# Designing a Nanobody for a Proline-Rich Loop on a DUF2202 Protein

The target is a DUF2202 domain-containing protein from Rhodospirillales; the sequence used here may be just one domain of it. DUF stands for "domain of unknown function." The binder is a nanobody, a single antibody domain that meets its target mainly through three loops, CDR1 to CDR3. Every structure and outcome below is a computational prediction, and none has been measured in an assay.

Target sequence: MTCRRDMEPCGCSTPEGHGRCLTDAARAALLAALDMEYRAAAVYEAVLRRFGPMPPFTHVLRSEQRHAAVLGALLEGHGVAAPPSSYDPAQVSLPASLWEACEAAAAGKEASAERYDRDLLPAAEGHEEVRTVFLRLRDAALHCQLPAFRHWIELHRREEPTGDAA

Starting nanobody sequence: QVQLVESGGRLVQTGGSLRLSCAASGDIFSIESMGWFRQAPGKEREFVAAILRGTGTIYYADSVAGRFTISRDNAKNTVALQMNSLKPEDTAIYYCAAIDVKKAAEGFPYWGQGTQVTVSS

Predicted starting complex, target first:
């Protein structure tokens, strides 16, 4: 699995300066992005508890945790307390199989990237540091996480009982 | 080519304790993680616990968390499962399993023969 490793913390605020104050829209977008990462992490943790530490879920969980930390730091740098996750992996409802969970995760990454494009990036207009982070997270979803799930699905398609080997 | 050998399965009473052990041999440097699965009569095989080689991160199934403890002896390439507060629903064949770094996409390609744990009322 290949992922970009140039995800760097945004320097949007320093102790001396608070940069631009977040608009209400940008603040809400940051909190929504953080919530998305928390929810994804809880789902992946639930998968690991149910099926064991199977790649790609081990790798993607670690990525989601890093993404949440970056978003939390960005919020704190703008004077907004980063809330903790409200999601409990033990309460997550999962599909019956790992293969179905992987398909659902892939669909979730597509939806996440679309939400960045349609909602979160526009809401962060005027906040270049926030937008830079959002673009990197959207790119991670499309170019690292989604391909990892699709690669796993493709490798196991031959393993599914479908009848013949056409 | 990795061989896994379990030991320690036996009959115990409800509330009792039991320790399972699994030794790995062969191409042990390729092992990324080792763990335990179990299969009760008439049920699908389910995950119990695993420990990753690199980080030492441990995963437990929700049904055993707080009662079971997995540990690893890297010098002997063994993994142990300490099972406390045993319940009749823990009755199953317990399998040791391992993930190969080079075969990670195959899930757990290596499995032991299994060891029977029976918890009586």
């Amino acid at each position: 699995m290949t992922c970009r490793r140039d995800m760097e913390p945004c320097g949007c605020s320093t102790p001396e300066g608070h940069g631009r104050c977040l608009t209400d829209a940008a603040r809400a977008a940051l909190l929504a992005a953080l919530d998305m990462e928390y929810r994804a992490a809880a789902v992946y943790e639930a998968v690991l508890r149910r099926f064991g530490p199977m790649p790609p879920f081990t790798h993607v969980l670690r990525s989601e945790q890093r993404h949440a930390a970056v978003l939390g730091a960005l919020l704190e740098g703008h004077g907004v307390a980063a809330p903790p996750s409200s999601y409990d992996p033990a309460q997550v409802s999962l599909p019956a199989s790992l293969w179905e969970a992987c398909e659902a995760a892939a669909a979730g990454k597509e939806a996440s990237a679309e939400r960045y494009d349609r909602d979160l990036l526009p809401a962060a207009e005027g906040h270049e540091e926030v937008r830079t982070v959002f673009l990197r997270l959207r790119d991670a979803a499309l170019h690292c996480q989604l391909p990892a799930f699709r690669h796993w699905i493709e490798l196991h398609r031959r393993e599914e009982p479908t009848g013949d080997a056409a | 080519q990795v061989q896994l050998v379990e030991s320690g399965g036996r009959l115990v009473q409800t509330g009792g304790s039991l320790r399972l052990s699994c030794a790995a041999s062969g191409d042990i440097f390729s092992i990324e993680s080792m763990g335990w699965f179990r299969q009760a009569p008439g049920k699908e095989r389910e995950f119990v616990a695993a420990i990753l080689r690199g980080t030492g991160t441990i995963y437990y199934a929700d049904s055993v968390a707080g009662r079971f403890t997995i540990s690893r002896d890297n010098a002997k390439n063994t993994v142990a499962l300490q099972m406390n507060s045993l319940k009749p629903e823990d009755t199953a064949i317990y399998y040791c399993a391992a993930i190969d770094v080079k075969k990670a996409a195959e899930g757990f390609p290596y499995w032991g023969q299994g060891t029977q744990v029976t918890v009586s009322s």

Residues are numbered sequentially along each chain, not by an antibody scheme.

The site centers on a short target loop, G52, P53, M54 and P55, which is mostly nonpolar. Helical residues surround it: L48, R49, R50 and F51 on one side, P56 and H59 on the other, and H151, W152, L155 and H156 from a helix further along the chain.

In the starting model, the binder's F47, A50, L52, Y59 and F108 all touch the target's P53. F108 also reaches M54, A104 meets P55, and A105 lies against L155 while its backbone hydrogen-bonds to H156. At the edge, the binder's D62 forms a salt bridge with the target's R49. Each variant below is compared with the incumbent, the best design so far.

## L52G and F108Y

L52, in CDR2, rests on the target's P53. F108, in CDR3, covers P53 and M54. This variant strips the first side chain back to glycine and adds a hydroxyl to the second.

The pair is predicted to weaken binding, so the starting design remains the incumbent. The model doesn't settle on a trustworthy pose, so the new contacts can't be read. One plausible reason is that glycine has no side chain to cover P53, but the variant doesn't separate the two changes.

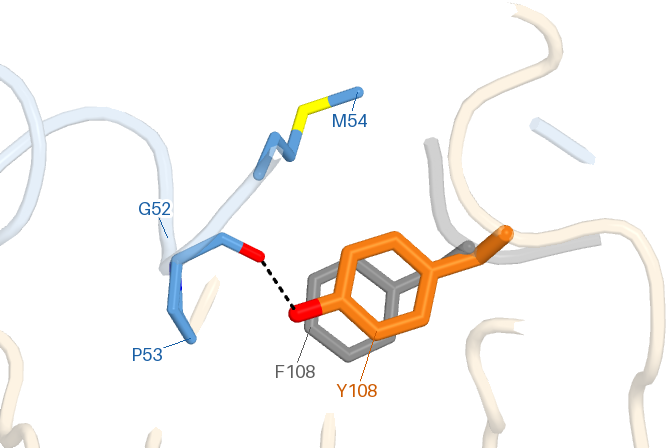
Close-up of F108Y, with the old side chain in gray, the new one in orange and the target's G52, P53 and M54 in blue. In every panel, a dashed line is a polar contact in that particular model; the description keeps to bonds found in a majority of the models.

## A104M and F108L

Both changes are in CDR3. A104 makes a small contact with the target's P55, and F108 covers P53 and M54. Methionine is much larger than alanine, while leucine gives up the aromatic ring of phenylalanine.

Computed binding is about the same, and the incumbent stays. M104 keeps P55 and adds H59, but L108 has no lasting contact with the target. A gain at one position may be offsetting a loss at the other.

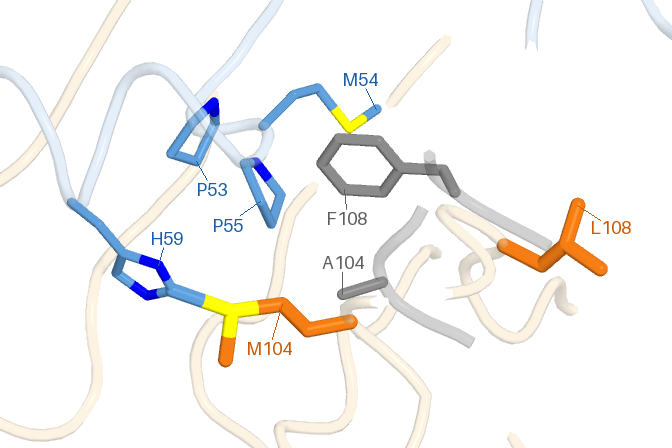
Close-up of A104M and F108L beside the target's P53, M54, P55 and H59.

## A104P and F108Y

The same two positions change again. A104 touches P55, and F108 lies over P53 and M54. Proline makes the first position more rigid, and tyrosine keeps the ring at the second while adding a hydroxyl.

This variant is predicted to strengthen binding and becomes the new incumbent. P104 still meets P55. Y108 stays against M54, and its side chain now hydrogen-bonds to the backbone of P53. That added polar contact is a likely contributor, though A104P may also help. Since F108Y is present in this stronger design, L52G looks the likelier culprit in the first variant.

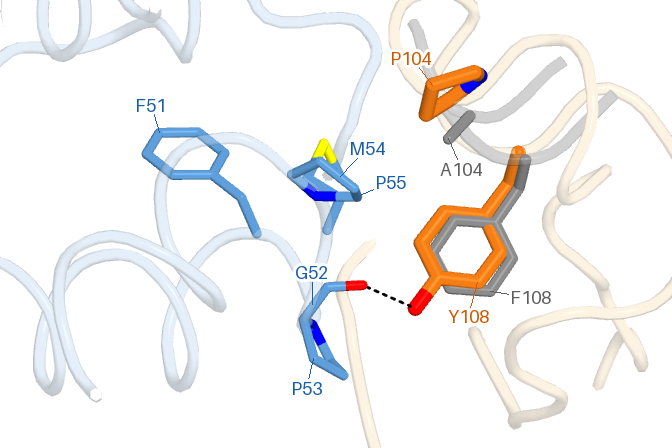
Close-up of A104P and F108Y with the target's F51, G52, P53, M54 and P55.

## S33I and A105M

S33, in CDR1, only grazes the target's P53. A105, in CDR3, offers little side chain, and its main link is the backbone hydrogen bond to H156. Both are replaced by larger, nonpolar residues.

The modelled interaction gets stronger, and this variant takes over as the incumbent. I33 now rests firmly on P53. M105 reaches P55, P56, H151, W152 and L155 while keeping the backbone hydrogen bond to H156. The probable reason is that larger nonpolar side chains cover more of this greasy surface, although the two changes are not tested apart.

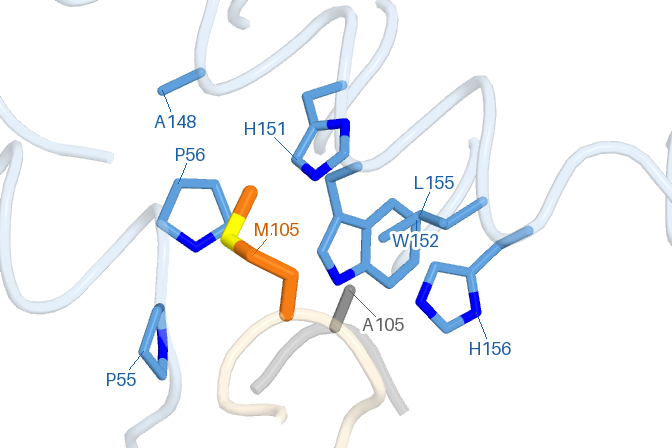
Close-up of A105M among the target's P55, P56, A148, H151, W152, L155 and H156.

## R53W and V101A

Neither R53, in CDR2, nor V101, in CDR3, has a lasting contact with the target. One change swaps a positive charge for a large aromatic ring, and the other trims a small nonpolar side chain.

The pair is computed to be neutral, and the incumbent is kept. W53 and A101 still make no lasting contact. The one difference is that the binder's E106 now lies near the target's E159, a pairing of like charges that is unlikely to help.

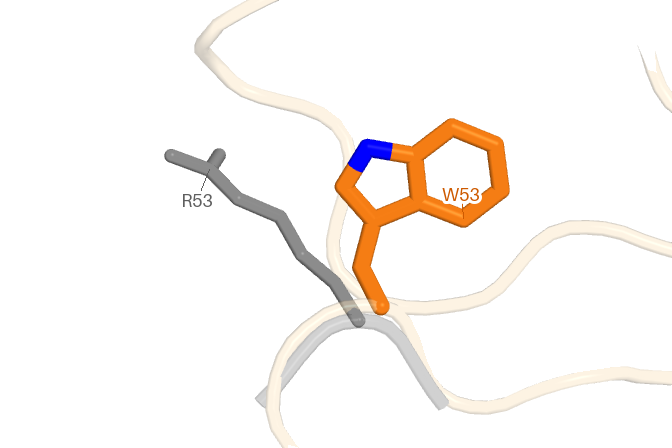
Close-up of R53W, where no target residue is close enough to be drawn.

## E32N, Y59G, E106N and G107Q

Y59, in CDR2, is the main contact here, lying against the target's L48 and P53. E106 and G107, in CDR3, only brush H156, and E32, in CDR1, has no lasting contact. The variant removes the tyrosine side chain, takes away two negative charges and enlarges the glycine.

Together the changes are predicted to destabilize the complex severely, and the incumbent holds. No reliable pose emerges. Losing the Y59 side chain is a reasonable suspect, but four changes arrive at once and none can be singled out.

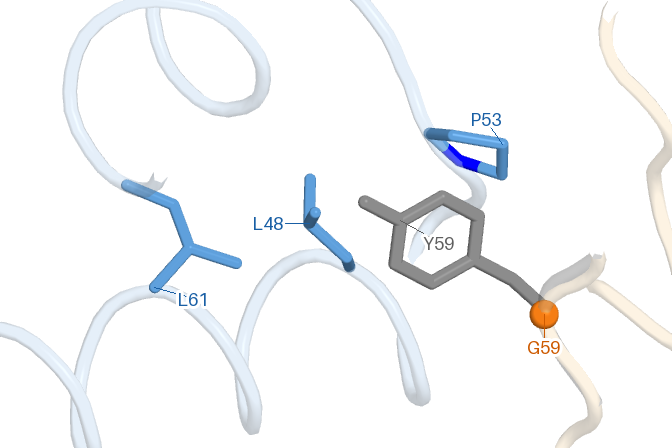
Close-up of Y59G, with the variant laid onto the incumbent's pose, near the target's L48, P53 and L61.

## L52I and I99R

L52 rests on the target's P53, and I99, in CDR3, sits against M54. The first change only reshapes a nonpolar side chain; the second puts a long, positively charged one in a nonpolar spot.

Predicted binding is far weaker, and the variant is dropped. I52 loses its lasting contact. R99 touches M54 and W152, and elsewhere the binder's E44 gains a salt bridge with R50. M105, however, loses P55, P56 and its backbone hydrogen bond to H156. The likely reason is that a charged side chain fits this nonpolar patch poorly and disturbs its neighbors.

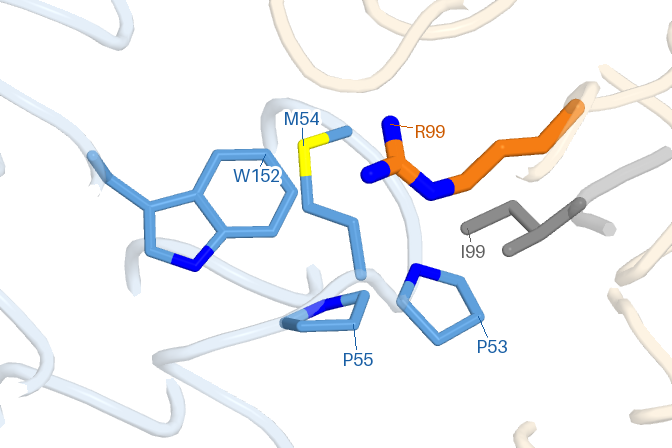
Close-up of I99R with the target's P53, M54, P55 and W152.

## G107R and Y108F

G107 only skims the target's H156. Y108 touches M54, and its side chain hydrogen-bonds to the backbone of P53. This variant gives the glycine a bulky, charged side chain and removes the tyrosine's hydroxyl.

The result is computed to be strongly unfavorable, and the incumbent stands. The model gives no dependable pose. Phenylalanine at 108 was tolerated in the starting design, so the bulk and charge of R107 may be the larger problem, though that is not isolated.

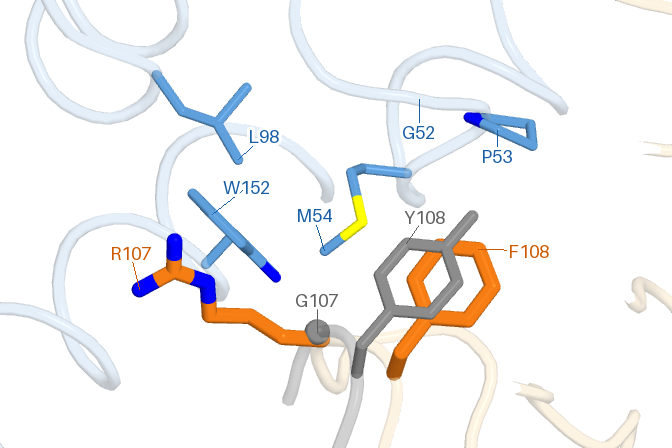
Close-up of G107R and Y108F with the target's G52, P53, M54, L98 and W152.

## I33F and Y108D

I33 rests on the target's P53, and Y108 supplies the hydrogen bond to that residue's backbone along with its contact to M54. Here the isoleucine becomes a larger aromatic residue, and the tyrosine becomes a short, negatively charged one.

The modelled interaction becomes much weaker, so nothing is carried forward. The placement is too uncertain to read. Aspartate has neither the ring nor the reach of tyrosine, which may explain much of the loss, but I33F could also contribute.

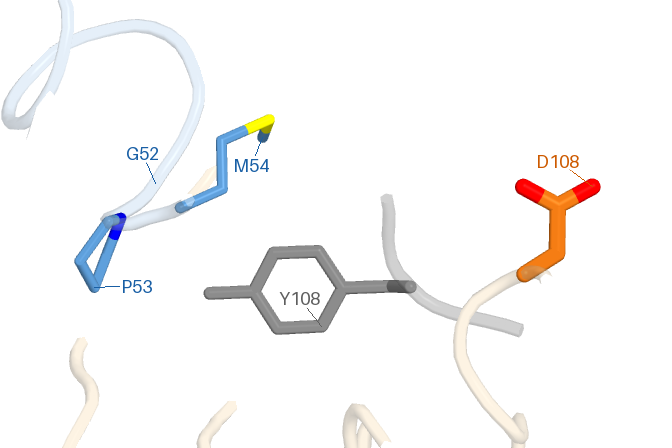
Close-up of Y108D, with the variant laid onto the incumbent's pose, near the target's G52, P53 and M54.

## L52V and E106W

L52 contacts the target's P53, while E106 only grazes H156. Valine is a slightly smaller nonpolar residue; tryptophan replaces a negative charge with a large aromatic surface.

Predicted binding is essentially unchanged, and the incumbent remains. V52 keeps P53. W106 spreads over L98, W99, W152 and H156, but M105 lets go of P55, P56 and W152. The new contacts probably come at the expense of the old ones.

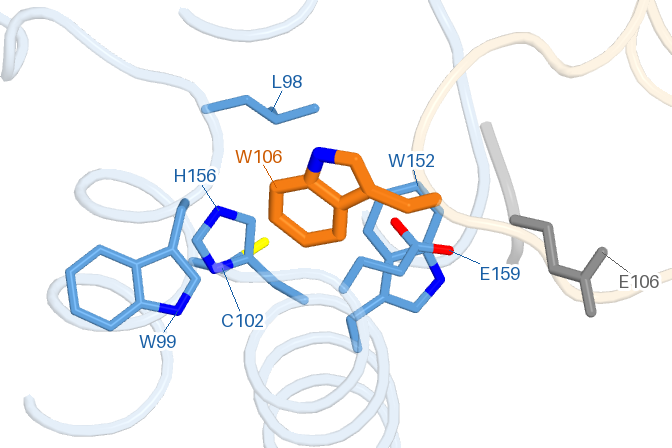
Close-up of E106W with the target's L98, W99, C102, W152, H156 and E159.

## Y59V, I99W, P104L and Y108V

All four positions touch the target: Y59 at L48 and P53, I99 at M54, P104 at P55, and Y108 at M54 and the backbone of P53. Both tyrosines become valine, the isoleucine becomes tryptophan, and the proline becomes leucine.

The combination is predicted to destabilize the complex by a wide margin, and it is set aside. There is no trustworthy pose. Every replacement is nonpolar, so greasiness alone doesn't seem to be enough; the lost tyrosine rings and hydroxyls may matter. The changes can't be ranked against one another.

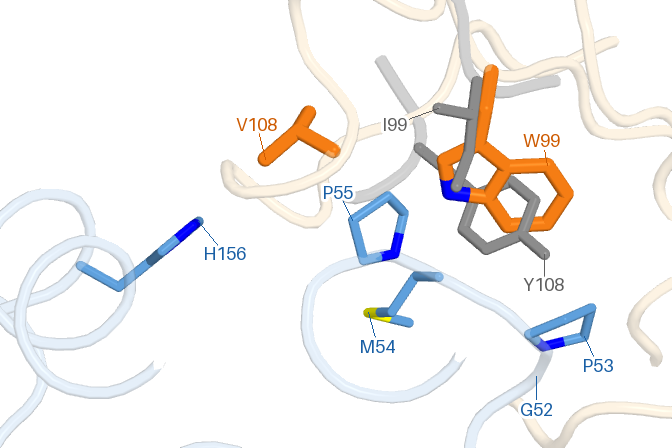
Close-up of I99W and Y108V, with the variant laid onto the incumbent's pose, near the target's G52, P53, M54, P55 and H156.

## Y59R and Y108D

Y59 lies against L48 and P53, and Y108 holds M54 and the backbone of P53. One tyrosine becomes a positively charged arginine, the other a negatively charged aspartate.

Binding is expected to be much weaker, and the incumbent is retained. The model again finds no reliable arrangement. Exchanging two aromatic residues for charged ones beside a mostly nonpolar loop is the probable cause, with the share of each unknown.

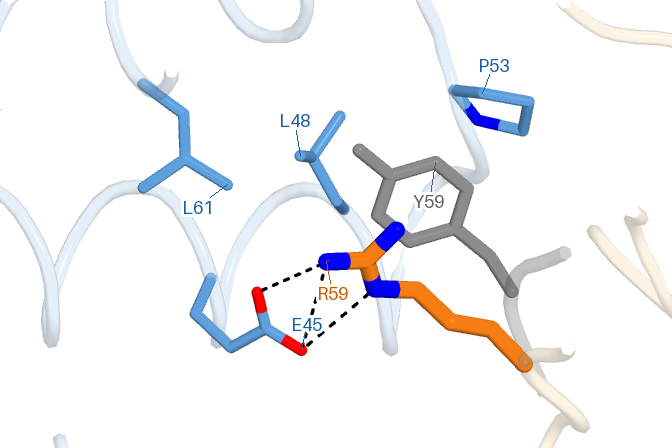
Close-up of Y59R with the target's E45, L48, P53 and L61.

## Y59L and E106I

Y59 again gives up its contact with L48 and P53, this time to leucine, which is nonpolar but not aromatic. E106, which only skims H156, loses its charge to isoleucine.

This variant is computed to be unfavorable, and the incumbent is unchanged. Yet L59 still touches L48 and P53 and adds R49, while I106 grazes H156 much as before. The contacts alone don't explain the loss. The missing aromatic ring at 59 is one possibility.

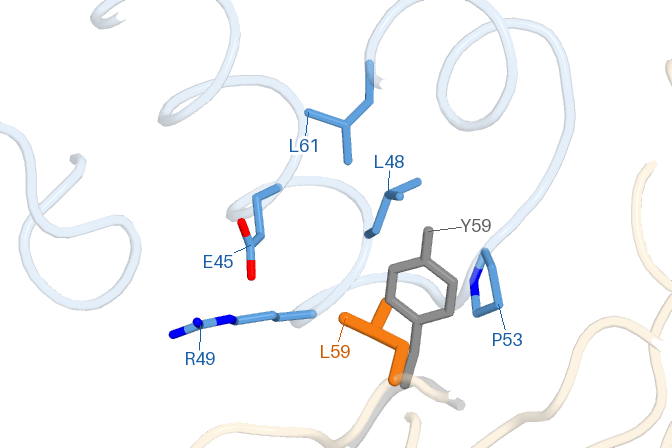
Close-up of Y59L with the target's E45, L48, R49, P53 and L61.

## Y59N and P104V

Y59 covers L48 and P53, and P104 meets P55. Asparagine is small and polar, and valine is nonpolar but lacks proline's rigid ring.

The pair is predicted to weaken binding drastically, so the incumbent is kept. No dependable pose is found. Asparagine can't provide tyrosine's aromatic surface, which may be part of the reason, but P104V is not excluded.

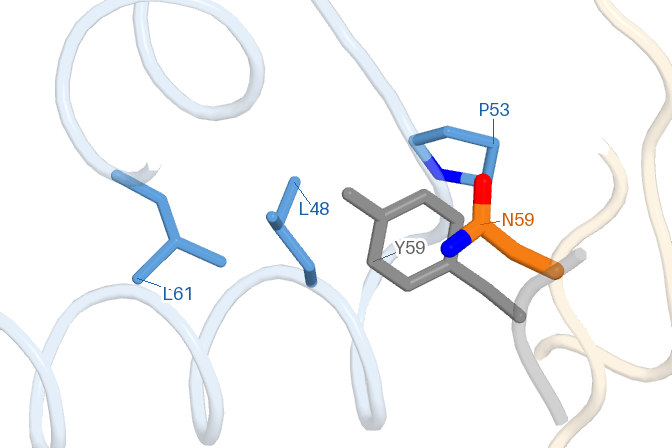
Close-up of Y59N with the target's L48, P53 and L61.

## I99W, P104E, E106L and Y108K

I99 touches M54, P104 touches P55, E106 grazes H156, and Y108 holds M54 and the backbone of P53. The variant brings in a large aromatic residue, a negative charge, a nonpolar side chain and a positive charge, in that order.

The modelled interaction is far weaker, and the incumbent survives. W99 meets M54 and P55, E104 stays near P55, L106 reaches L155, and K108 moves to the oppositely charged E159. Meanwhile, M105 loses P55, P56 and W152, and the hydrogen bond from position 108 to P53 is gone. The new contacts probably don't make up for those losses.

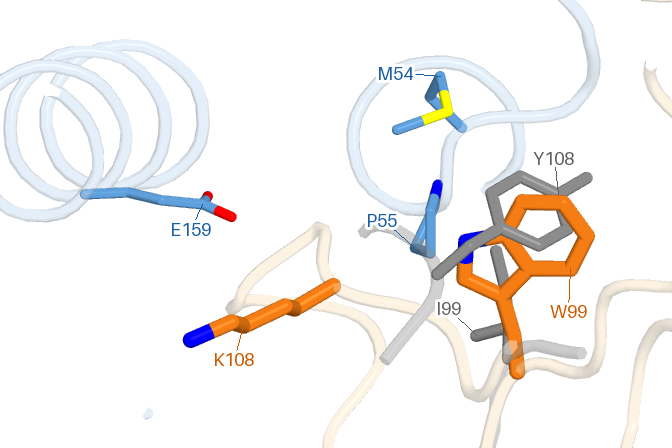
Close-up of I99W and Y108K, with the old binder laid onto the new pose, near the target's M54, P55 and E159.

## R53W, I58K, V101A and P109I

None of these four residues has a lasting contact with the target. R53W and V101A return from an earlier variant, joined by I58K in CDR2, which adds a positive charge, and P109I in CDR3, which replaces a rigid residue with a flexible nonpolar one.

The set is predicted to stabilize the complex, and it becomes the new incumbent. All four new residues still lack lasting contact, so the interface doesn't explain the gain. Because R53W and V101A were neutral as a pair, I58K, P109I or the combination may be responsible.

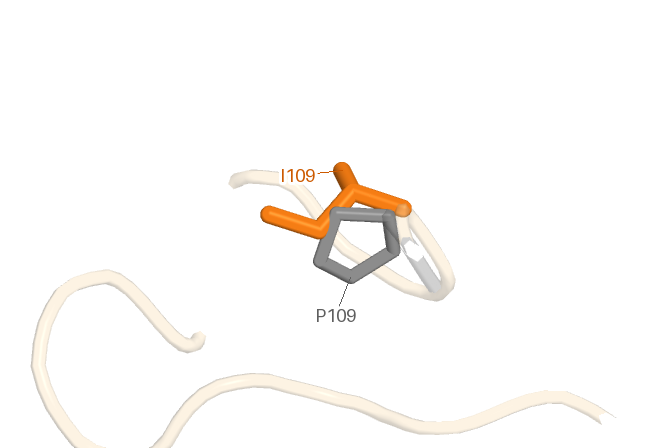
Close-up of P109I, where no target residue is close enough to be drawn.

## The final design

The last incumbent is the overall best, and its predicted binding is far stronger than that of the starting design. It carries S33I, R53W, I58K, V101A, A104P, A105M, F108Y and P109I, and its modelled interface is confident.

Final nanobody sequence: QVQLVESGGRLVQTGGSLRLSCAASGDIFSIEIMGWFRQAPGKEREFVAAILWGTGTKYYADSVAGRFTISRDNAKNTVALQMNSLKPEDTAIYYCAAIDAKKPMEGYIYWGQGTQVTVSS

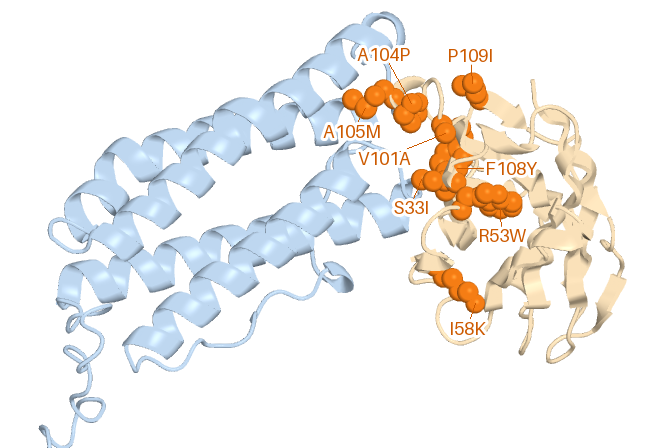
The whole final complex, with the target in pale blue, the binder in pale orange and the side chains that differ from the start shown as orange spheres.

## What this target wants from a binder

The predictions favor a nonpolar, partly aromatic surface around the target's P53, M54 and P55. Position 108 appears to want tyrosine, which combines contact to M54 with a side-chain hydrogen bond to the backbone of P53. Aspartate, valine and lysine there all appear in much weaker variants, though always alongside other changes. Position 59 also favors tyrosine: glycine, valine, arginine, leucine and asparagine all coincide with losses, again never alone.

At 105, methionine is favored for its reach across P55, P56, H151 and W152, with its backbone bonded to H156. Several weaker variants loosen that hold, so it seems worth protecting when changing its neighbors. Isoleucine at 33 and proline at 104 belong to the improved designs, but their separate contributions are unknown. Position 52 seems to need a nonpolar side chain: valine is tolerated, glycine is doubtful, and isoleucine is unresolved. Isoleucine at 99 is the safer choice, since arginine and tryptophan appear only in much weaker variants.

F47 and A50 also touch P53, and D62 pairs its negative charge with the target's R49. None of the three was varied, so keeping them is the cautious course. The predictions advise against placing charge at 59 or 108, or bulk at 107, though the evidence at 107 comes only from combined changes. Finally, the last improvement involves residues that don't touch the target, so positions outside the interface can still matter, even when the contacts don't show why.